Student: An aspartate on a helix of the target, Stage 0 sporulation protein A, is touched by all three binding loops (CDRs) of this nanobody. What does such a site want from a binder?

The target is: MKNMIFDTSAEMTDIYDLLLRLGVTANYIGFFHTAFAVHLAIQEPERLLLVTKCLYPEVAGQYQTNWSCVERNIRMIAEIAWNRSRPFLEELARRPLMDRPKASEFLAILAAYLLPRQYGDT

The starting nanobody is: EVQLVESGGGLVQPGGSLRLSCAASGFIFEDHYMSWVRQAPGKGLEWIGRISYVGRTLYNPSLKSLVTISRDNSKNTLYLQMNSLRAEDTATYYCARSRPISGAPDYWGQGTTVTVSS

Modelled complex:
Amino acid sequence: MKNMIFDTSAEMTDIYDLLLRLGVTANYIGFFHTAFAVHLAIQEPERLLLVTKCLYPEVAGQYQTNWSCVERNIRMIAEIAWNRSRPFLEELARRPLMDRPKASEFLAILAAYLLPRQYGDT
Amino acid sequence: EVQLVESGGGLVQPGGSLRLSCAASGFIFEDHYMSWVRQAPGKGLEWIGRISYVGRTLYNPSLKSLVTISRDNSKNTLYLQMNSLRAEDTATYYCARSRPISGAPDYWGQGTTVTVSS
């Protein structure tokens, strides 16, 4: 069995805890797809501009699946978070959300929240 | 208005134990990471540890055996349990609201002073 947790570092633990707070549980395979996608997006935010060509295939390679399954699984996680934790999701996005976010928008919200802010130095 | 108010500080003998509290208001407590930081007289800030939304903790390795951080989301309260206190633990202890990963605090309490002296 491939280890679905690559890194027990504080970063991966923080991503898992964020998803748990959004109401997403680890019994969904999309939990792990989403966490890894967010990890990759934090490392290189440009991946969010090329989700079908770069981000989703990288996740798919890690979990021995295809990119369309990855996208569908992340979309399901976004739907769970929207239905269970919309106020918190809007707080993370720092704006009201007019509709349920698409998979890529959901990842962008999470990654942007988790990235260090430059003015946060003050 | 975000407020963090520490309490429970005071004079304690070496070898003693103390539990600090931080009462939070003005924000949704359970949606935020919380941290403890201390400053000994004449020294810089020393990070103690933090606790996630779901209670997962991470500690300064040099203090890990001496401290326990917990939270009670139903009471909007953060706790720091300290054991086997020594004179070098004399400091002002601050509660902070912090971010995941980056760890940057965005709000601080006024602090509570712990003095460890015989």

Tutor: That is target Asp14, with each chain numbered sequentially rather than by an antibody scheme. Every structure and outcome here comes from a computer prediction, not from an experiment. Each step is compared with the parent sequence, the best design so far.

Student: Binder Tyr33, in CDR1, lies against target Asp14 and hydrogen-bonds to it. What does Tyr33Glu do?

Tutor: It is strongly disfavored by the calculation, and no reliable pose emerges. The likely reason is that glutamate removes the ring and its hydrogen-bond donor while putting one negative charge beside another.

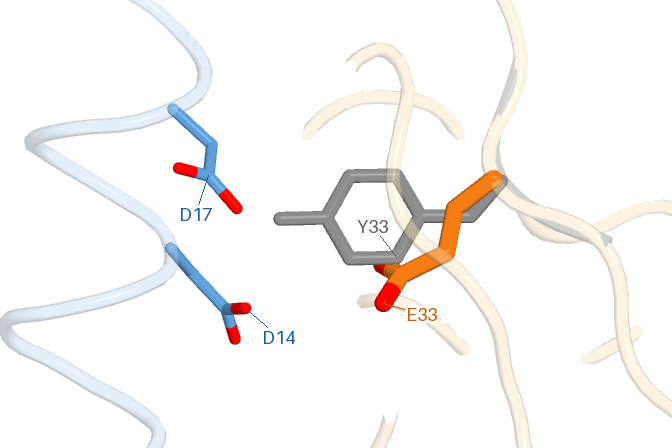
Tyr33Glu is overlaid on the parent pose near target Asp14 and Asp17, with the old side chain gray, the new one orange and target residues blue. The close-ups each come from a single predicted structure, whose polar contacts are dashed; the discussion ignores those that don't recur across predictions.

Student: In CDR3, binder Ile101 contacts target Glu11, Asp14 and Leu114, and its backbone hydrogen-bonds to Asp14. How about Ile101Asn?

Tutor: The calculation disfavors it heavily and cannot place the nanobody with confidence. Asparagine is similar in size but polar, so it probably makes a poor partner for target Leu114 and the carbon stretch of Glu11.

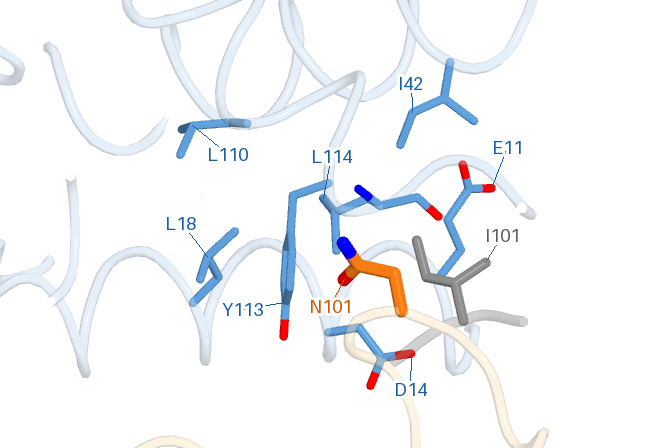
Ile101Asn is laid onto the parent pose among target Glu11, Asp14, Ile42 and Leu114.

Student: Binder Tyr53, in CDR2, sits among target Asp17, Leu18, Arg21 and Phe88 and hydrogen-bonds to target Tyr113. What happens with Tyr53Leu?

Tutor: It is disfavored by a wide margin, and the pose becomes uncertain. Leucine is hydrophobic, but it lacks the broad ring and the hydroxyl, so presumably it cannot both fill that space and engage target Tyr113.

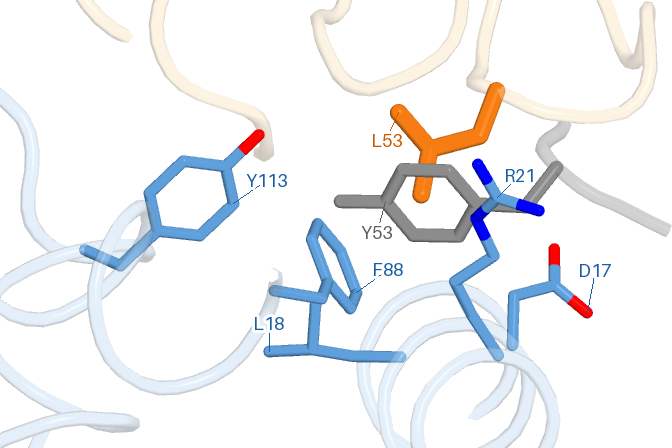
Tyr53Leu is shown with target Asp17, Leu18, Arg21, Phe88 and Tyr113.

Student: Binder Arg99, in CDR3, hydrogen-bonds to the backbone of target Tyr113 and lies near another positive charge, target Arg94. How does Arg99Asp fare?

Tutor: The calculation strongly disfavors it, leaving no dependable structure to inspect. Reversing the charge might ease repulsion from target Arg94, but aspartate cannot donate a hydrogen bond to a backbone carbonyl, and that loss may matter more.

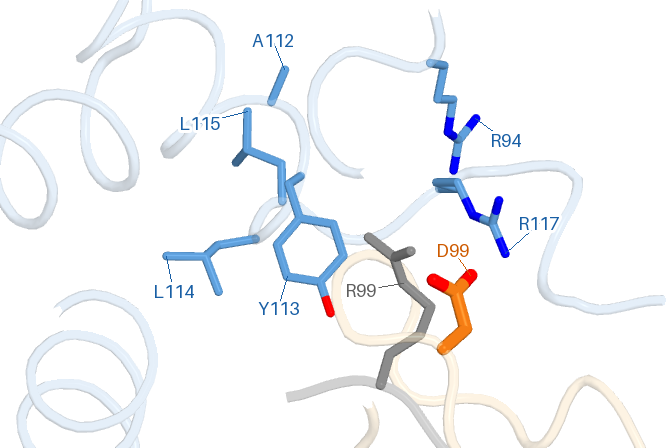
Arg99Asp is overlaid on the parent pose near target Arg94, Tyr113 and Leu115.

Student: And Arg99His, at that same contact with the target backbone?

Tutor: This too is heavily disfavored, with no trustworthy pose. Histidine can donate a hydrogen bond, but it is shorter and mostly neutral, and it may fail to reach the carbonyl.

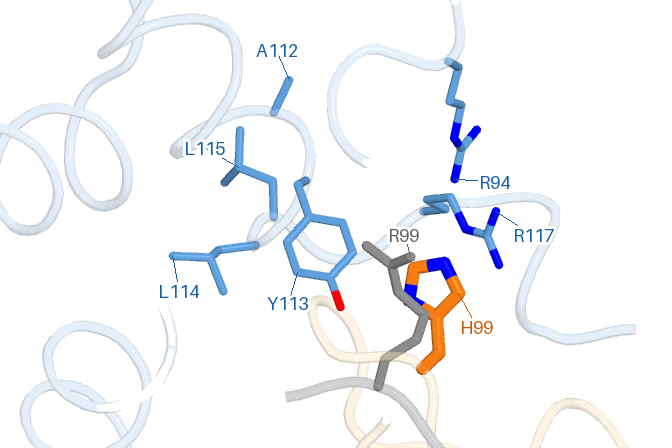
Arg99His is placed on the parent pose beside target Tyr113, Leu114 and Leu115.

Student: What about Arg99Tyr, which offers that backbone a hydroxyl?

Tutor: Again the calculation disfavors it sharply and settles on no clear pose. Together, these replacements suggest that the position needs arginine's long, flexible chain and its cluster of donors, despite the like charge nearby.

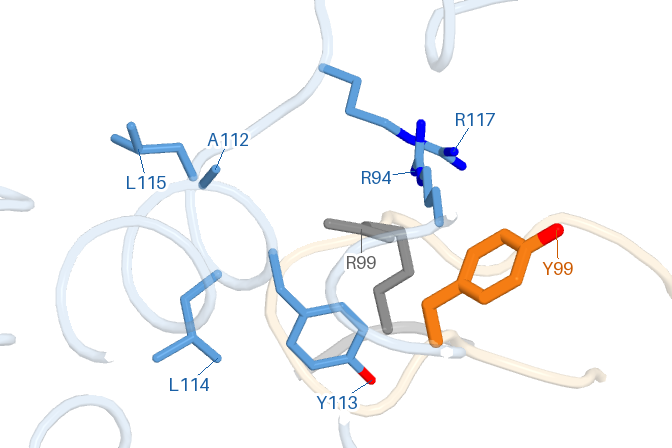
Arg99Tyr is laid onto the parent pose near target Arg94, Tyr113 and Arg117.

Student: Back at binder Tyr53, with its ring against target Leu18 and Phe88 and its bond to Tyr113, what does Tyr53Met give?

Tutor: A variant that is strongly disfavored and cannot be reliably positioned. Methionine is more flexible than leucine, but flexibility apparently does not substitute for a flat ring with a polar tip.

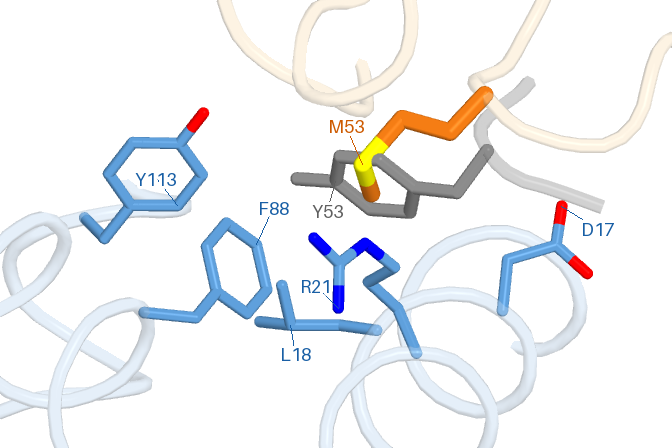
Tyr53Met appears among target Asp17, Leu18, Arg21, Phe88 and Tyr113.

Student: Binder Arg56, in CDR2, rests on target Thr13 and Asp17 and forms a salt bridge with the latter. What follows from Arg56Glu?

Tutor: The calculation disfavors it greatly, and the predicted arrangement is too uncertain to read contacts from. A plausible cause is repulsion between the new carboxylate and target Asp17.

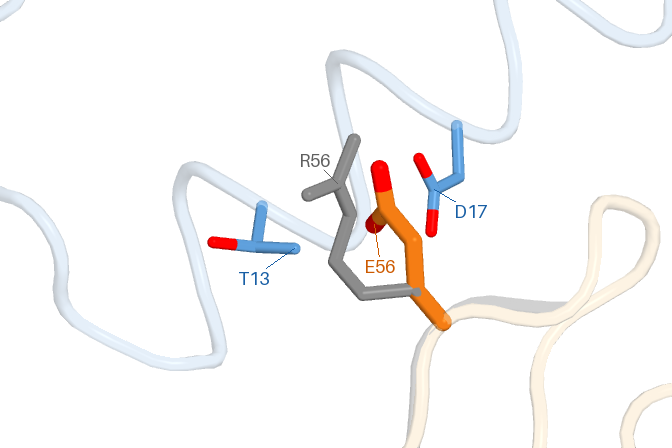
Arg56Glu is overlaid on the parent pose next to target Thr13 and Asp17.

Student: Binder Arg50, also in CDR2, makes a salt bridge with target Asp14. How does Arg50Lys compare?

Tutor: It is strongly disfavored, and no convincing pose is found. Since lysine keeps the charge, geometry probably matters: arginine reaches farther, and its flat guanidinium group can meet both oxygens of a carboxylate.

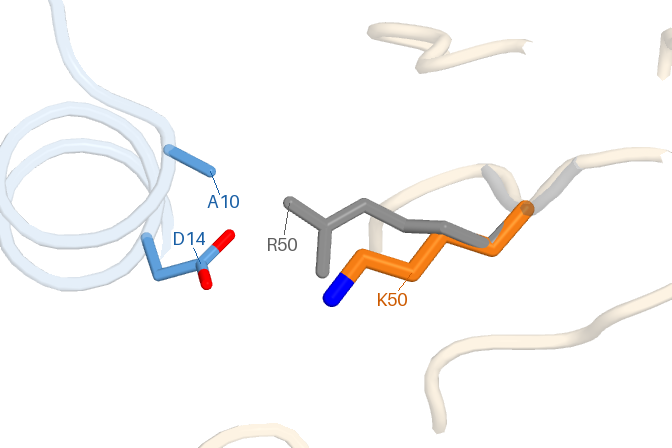
Arg50Lys is placed on the parent pose near target Ala10 and Asp14.

Student: Binder Asp31, in CDR1, forms a salt bridge with target Arg21, touches Phe88 and sits close to the negative Glu91. What about Asp31Asn?

Tutor: That mutation is favored by the calculation and joins the parent sequence. Binder Asn31 hydrogen-bonds to both target Arg21 and Glu91 while staying against Phe88. A neutral amide can accept and donate, which likely suits a spot between opposite charges better than a carboxylate that attracts one and repels the other.

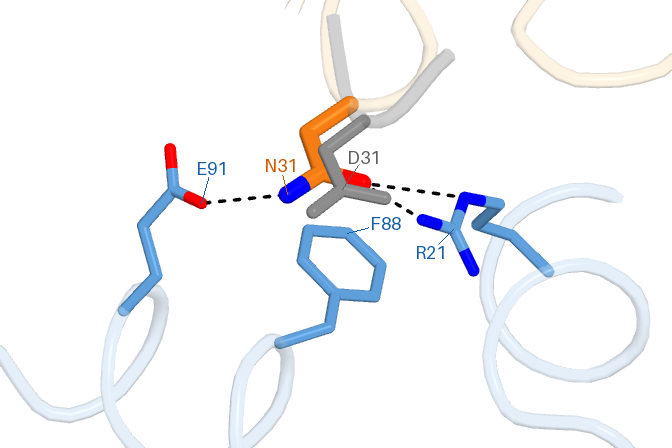
Asp31Asn is shown with target Arg21, Phe88 and Glu91.

Student: Nearby in CDR1, binder Ile28 only grazes target Glu91. What does Ile28Arg change?

Tutor: The calculation is essentially indifferent, so the parent sequence keeps isoleucine. The arginine merely brushes target Pro87 and Glu91. An opposite charge at the rim may add little when it remains surrounded by water.

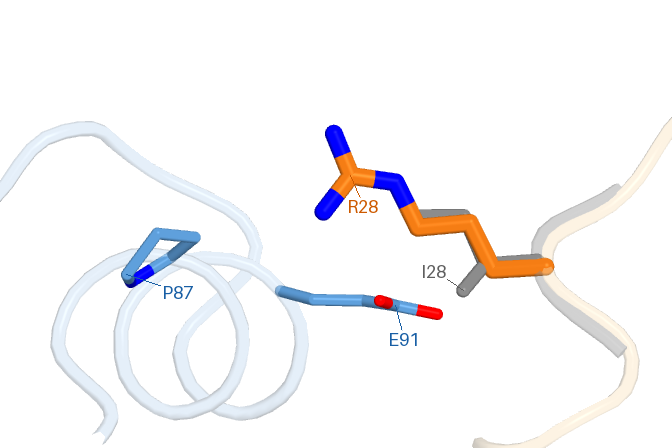
Ile28Arg appears beside target Pro87 and Glu91.

Student: What happens with Ile101Leu, where the binder's isoleucine lies against target Glu11, Asp14 and Leu114?

Tutor: It comes out about level and is not carried forward. Leucine keeps those contacts and the backbone hydrogen bond to target Asp14. Set beside the asparagine result, this suggests that hydrophobic bulk matters here more than the exact branching.

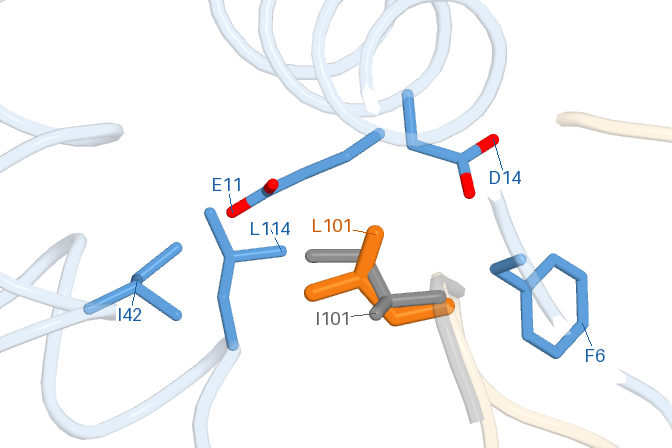
Ile101Leu is shown among target Phe6, Glu11, Asp14, Ile42 and Leu114.

Student: Binder Pro105, in CDR3, has no consistent contact with the target. How does Pro105Met turn out?

Tutor: The calculation favors it, so the parent sequence now carries Asp31Asn+Pro105Met. Methionine makes no lasting target contact either, so the contacts do not explain the gain. An effect on the loop's shape is possible, but that is a guess.

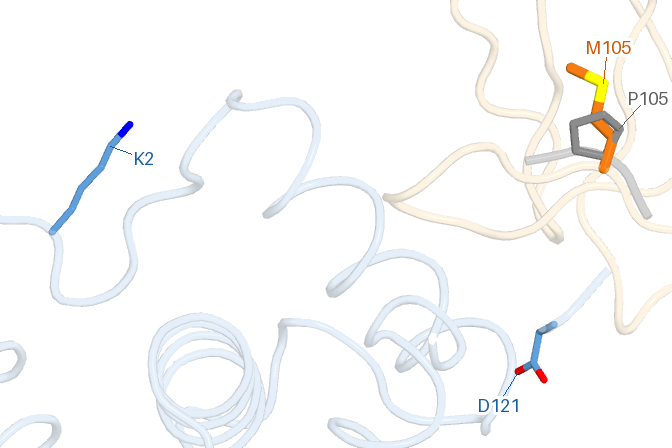
Pro105Met is drawn with target Lys2 and Asp121.

Student: In this parent sequence, binder Tyr53 still touches target Asp17, Leu18, Arg21 and Phe88 and bonds to Tyr113. What does Tyr53Met do here?

Tutor: It is strongly disfavored, though this time there is a pose to read. Methionine retains target Leu18, Arg21 and Phe88 but loses the Asp17 contact and the Tyr113 hydrogen bond. Elsewhere, binder Val54 gains contact with target Arg21, while binder His32 loses its hydrogen bond to target Glu91. Hydrophobic contact alone seems insufficient, and the tyrosine stays.

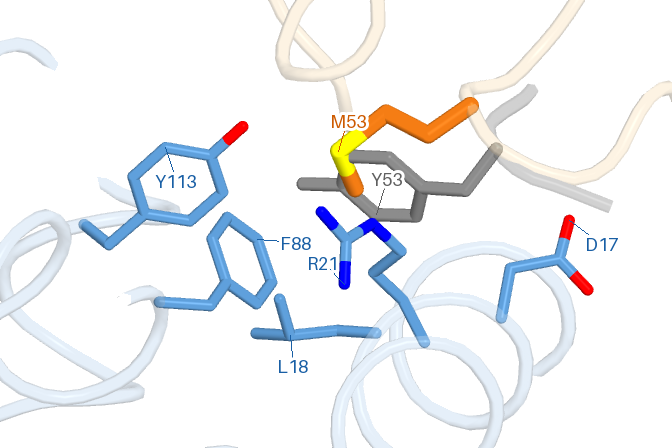
Tyr53Met is shown against target Asp17, Leu18, Arg21, Phe88 and Tyr113.

Student: Binder Pro100, in CDR3, nestles against target Asp14, Tyr113 and Leu114. What is the result of Pro100Ile?

Tutor: The calculation disfavors this step by a large margin and yields no reliable complex. Proline's compact ring may both fit the surface and hold the loop in shape for binder Arg99 and Ile101, which a bulkier, branched residue might disturb.

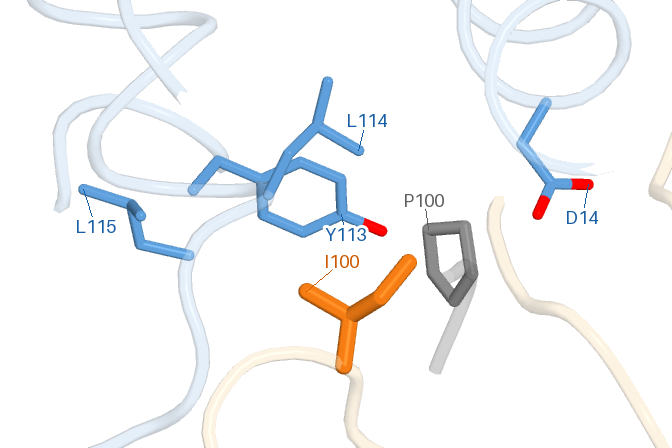
Pro100Ile is overlaid on the parent pose near target Asp14, Tyr113 and Leu114.

Student: Binder Arg56 at this point lies against target Asp17 and forms its salt bridge there. What about Arg56Thr?

Tutor: It is favored by the calculation and is kept. Binder Thr56 hydrogen-bonds to target Asp17, so the salt bridge is dispensable. A short hydroxyl side chain may serve that aspartate with less flexibility to give up. This also suggests that glutamate's problem was its negative charge rather than the loss of arginine.

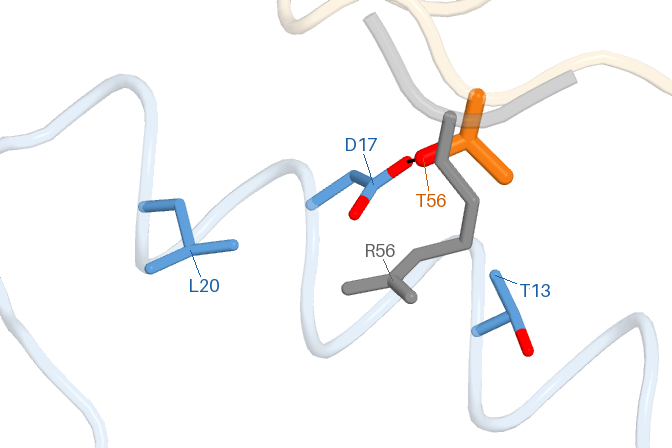
Arg56Thr appears with target Thr13, Asp17 and Leu20.

Student: Which design stands highest overall?

Tutor: The one carrying Asp31Asn+Arg56Thr+Pro105Met. The calculation strongly favors it over the start and predicts its interface with confidence, though whether it really binds is unknown.

Its sequence is: EVQLVESGGGLVQPGGSLRLSCAASGFIFENHYMSWVRQAPGKGLEWIGRISYVGTTLYNPSLKSLVTISRDNSKNTLYLQMNSLRAEDTATYYCARSRPISGAMDYWGQGTTVTVSS

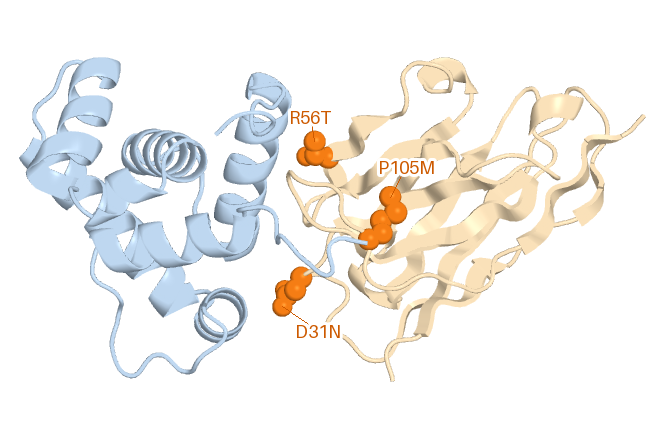
The whole final complex shows the target in pale blue and the binder in pale orange, with side chains that differ from the start as orange spheres.

Student: So what does this target want from a binder?

Tutor: The predictions favor hydrogen-bond donors around its helical aspartates: binder Tyr33 and Arg50 for target Asp14, and binder Ser52 and Thr56 for target Asp17, although the serine was never varied. Between target Arg21 and Glu91, they prefer the neutral amide of binder Asn31.

They also favor binder Tyr53, with its ring on target Leu18 and Phe88 and its hydroxyl at Tyr113. In CDR3, they want binder Arg99 reaching the backbone of target Tyr113 and Leu115, then proline at 100 and isoleucine or leucine at 101 against target Leu114. Methionine is preferred to proline at binder position 105, for unclear reasons.

For predicted binding, avoid acidic side chains facing the target's aspartates, a polar residue such as asparagine at binder position 101, and replacements that keep only part of the chemistry of binder Arg50, Tyr53, Arg99 or Pro100.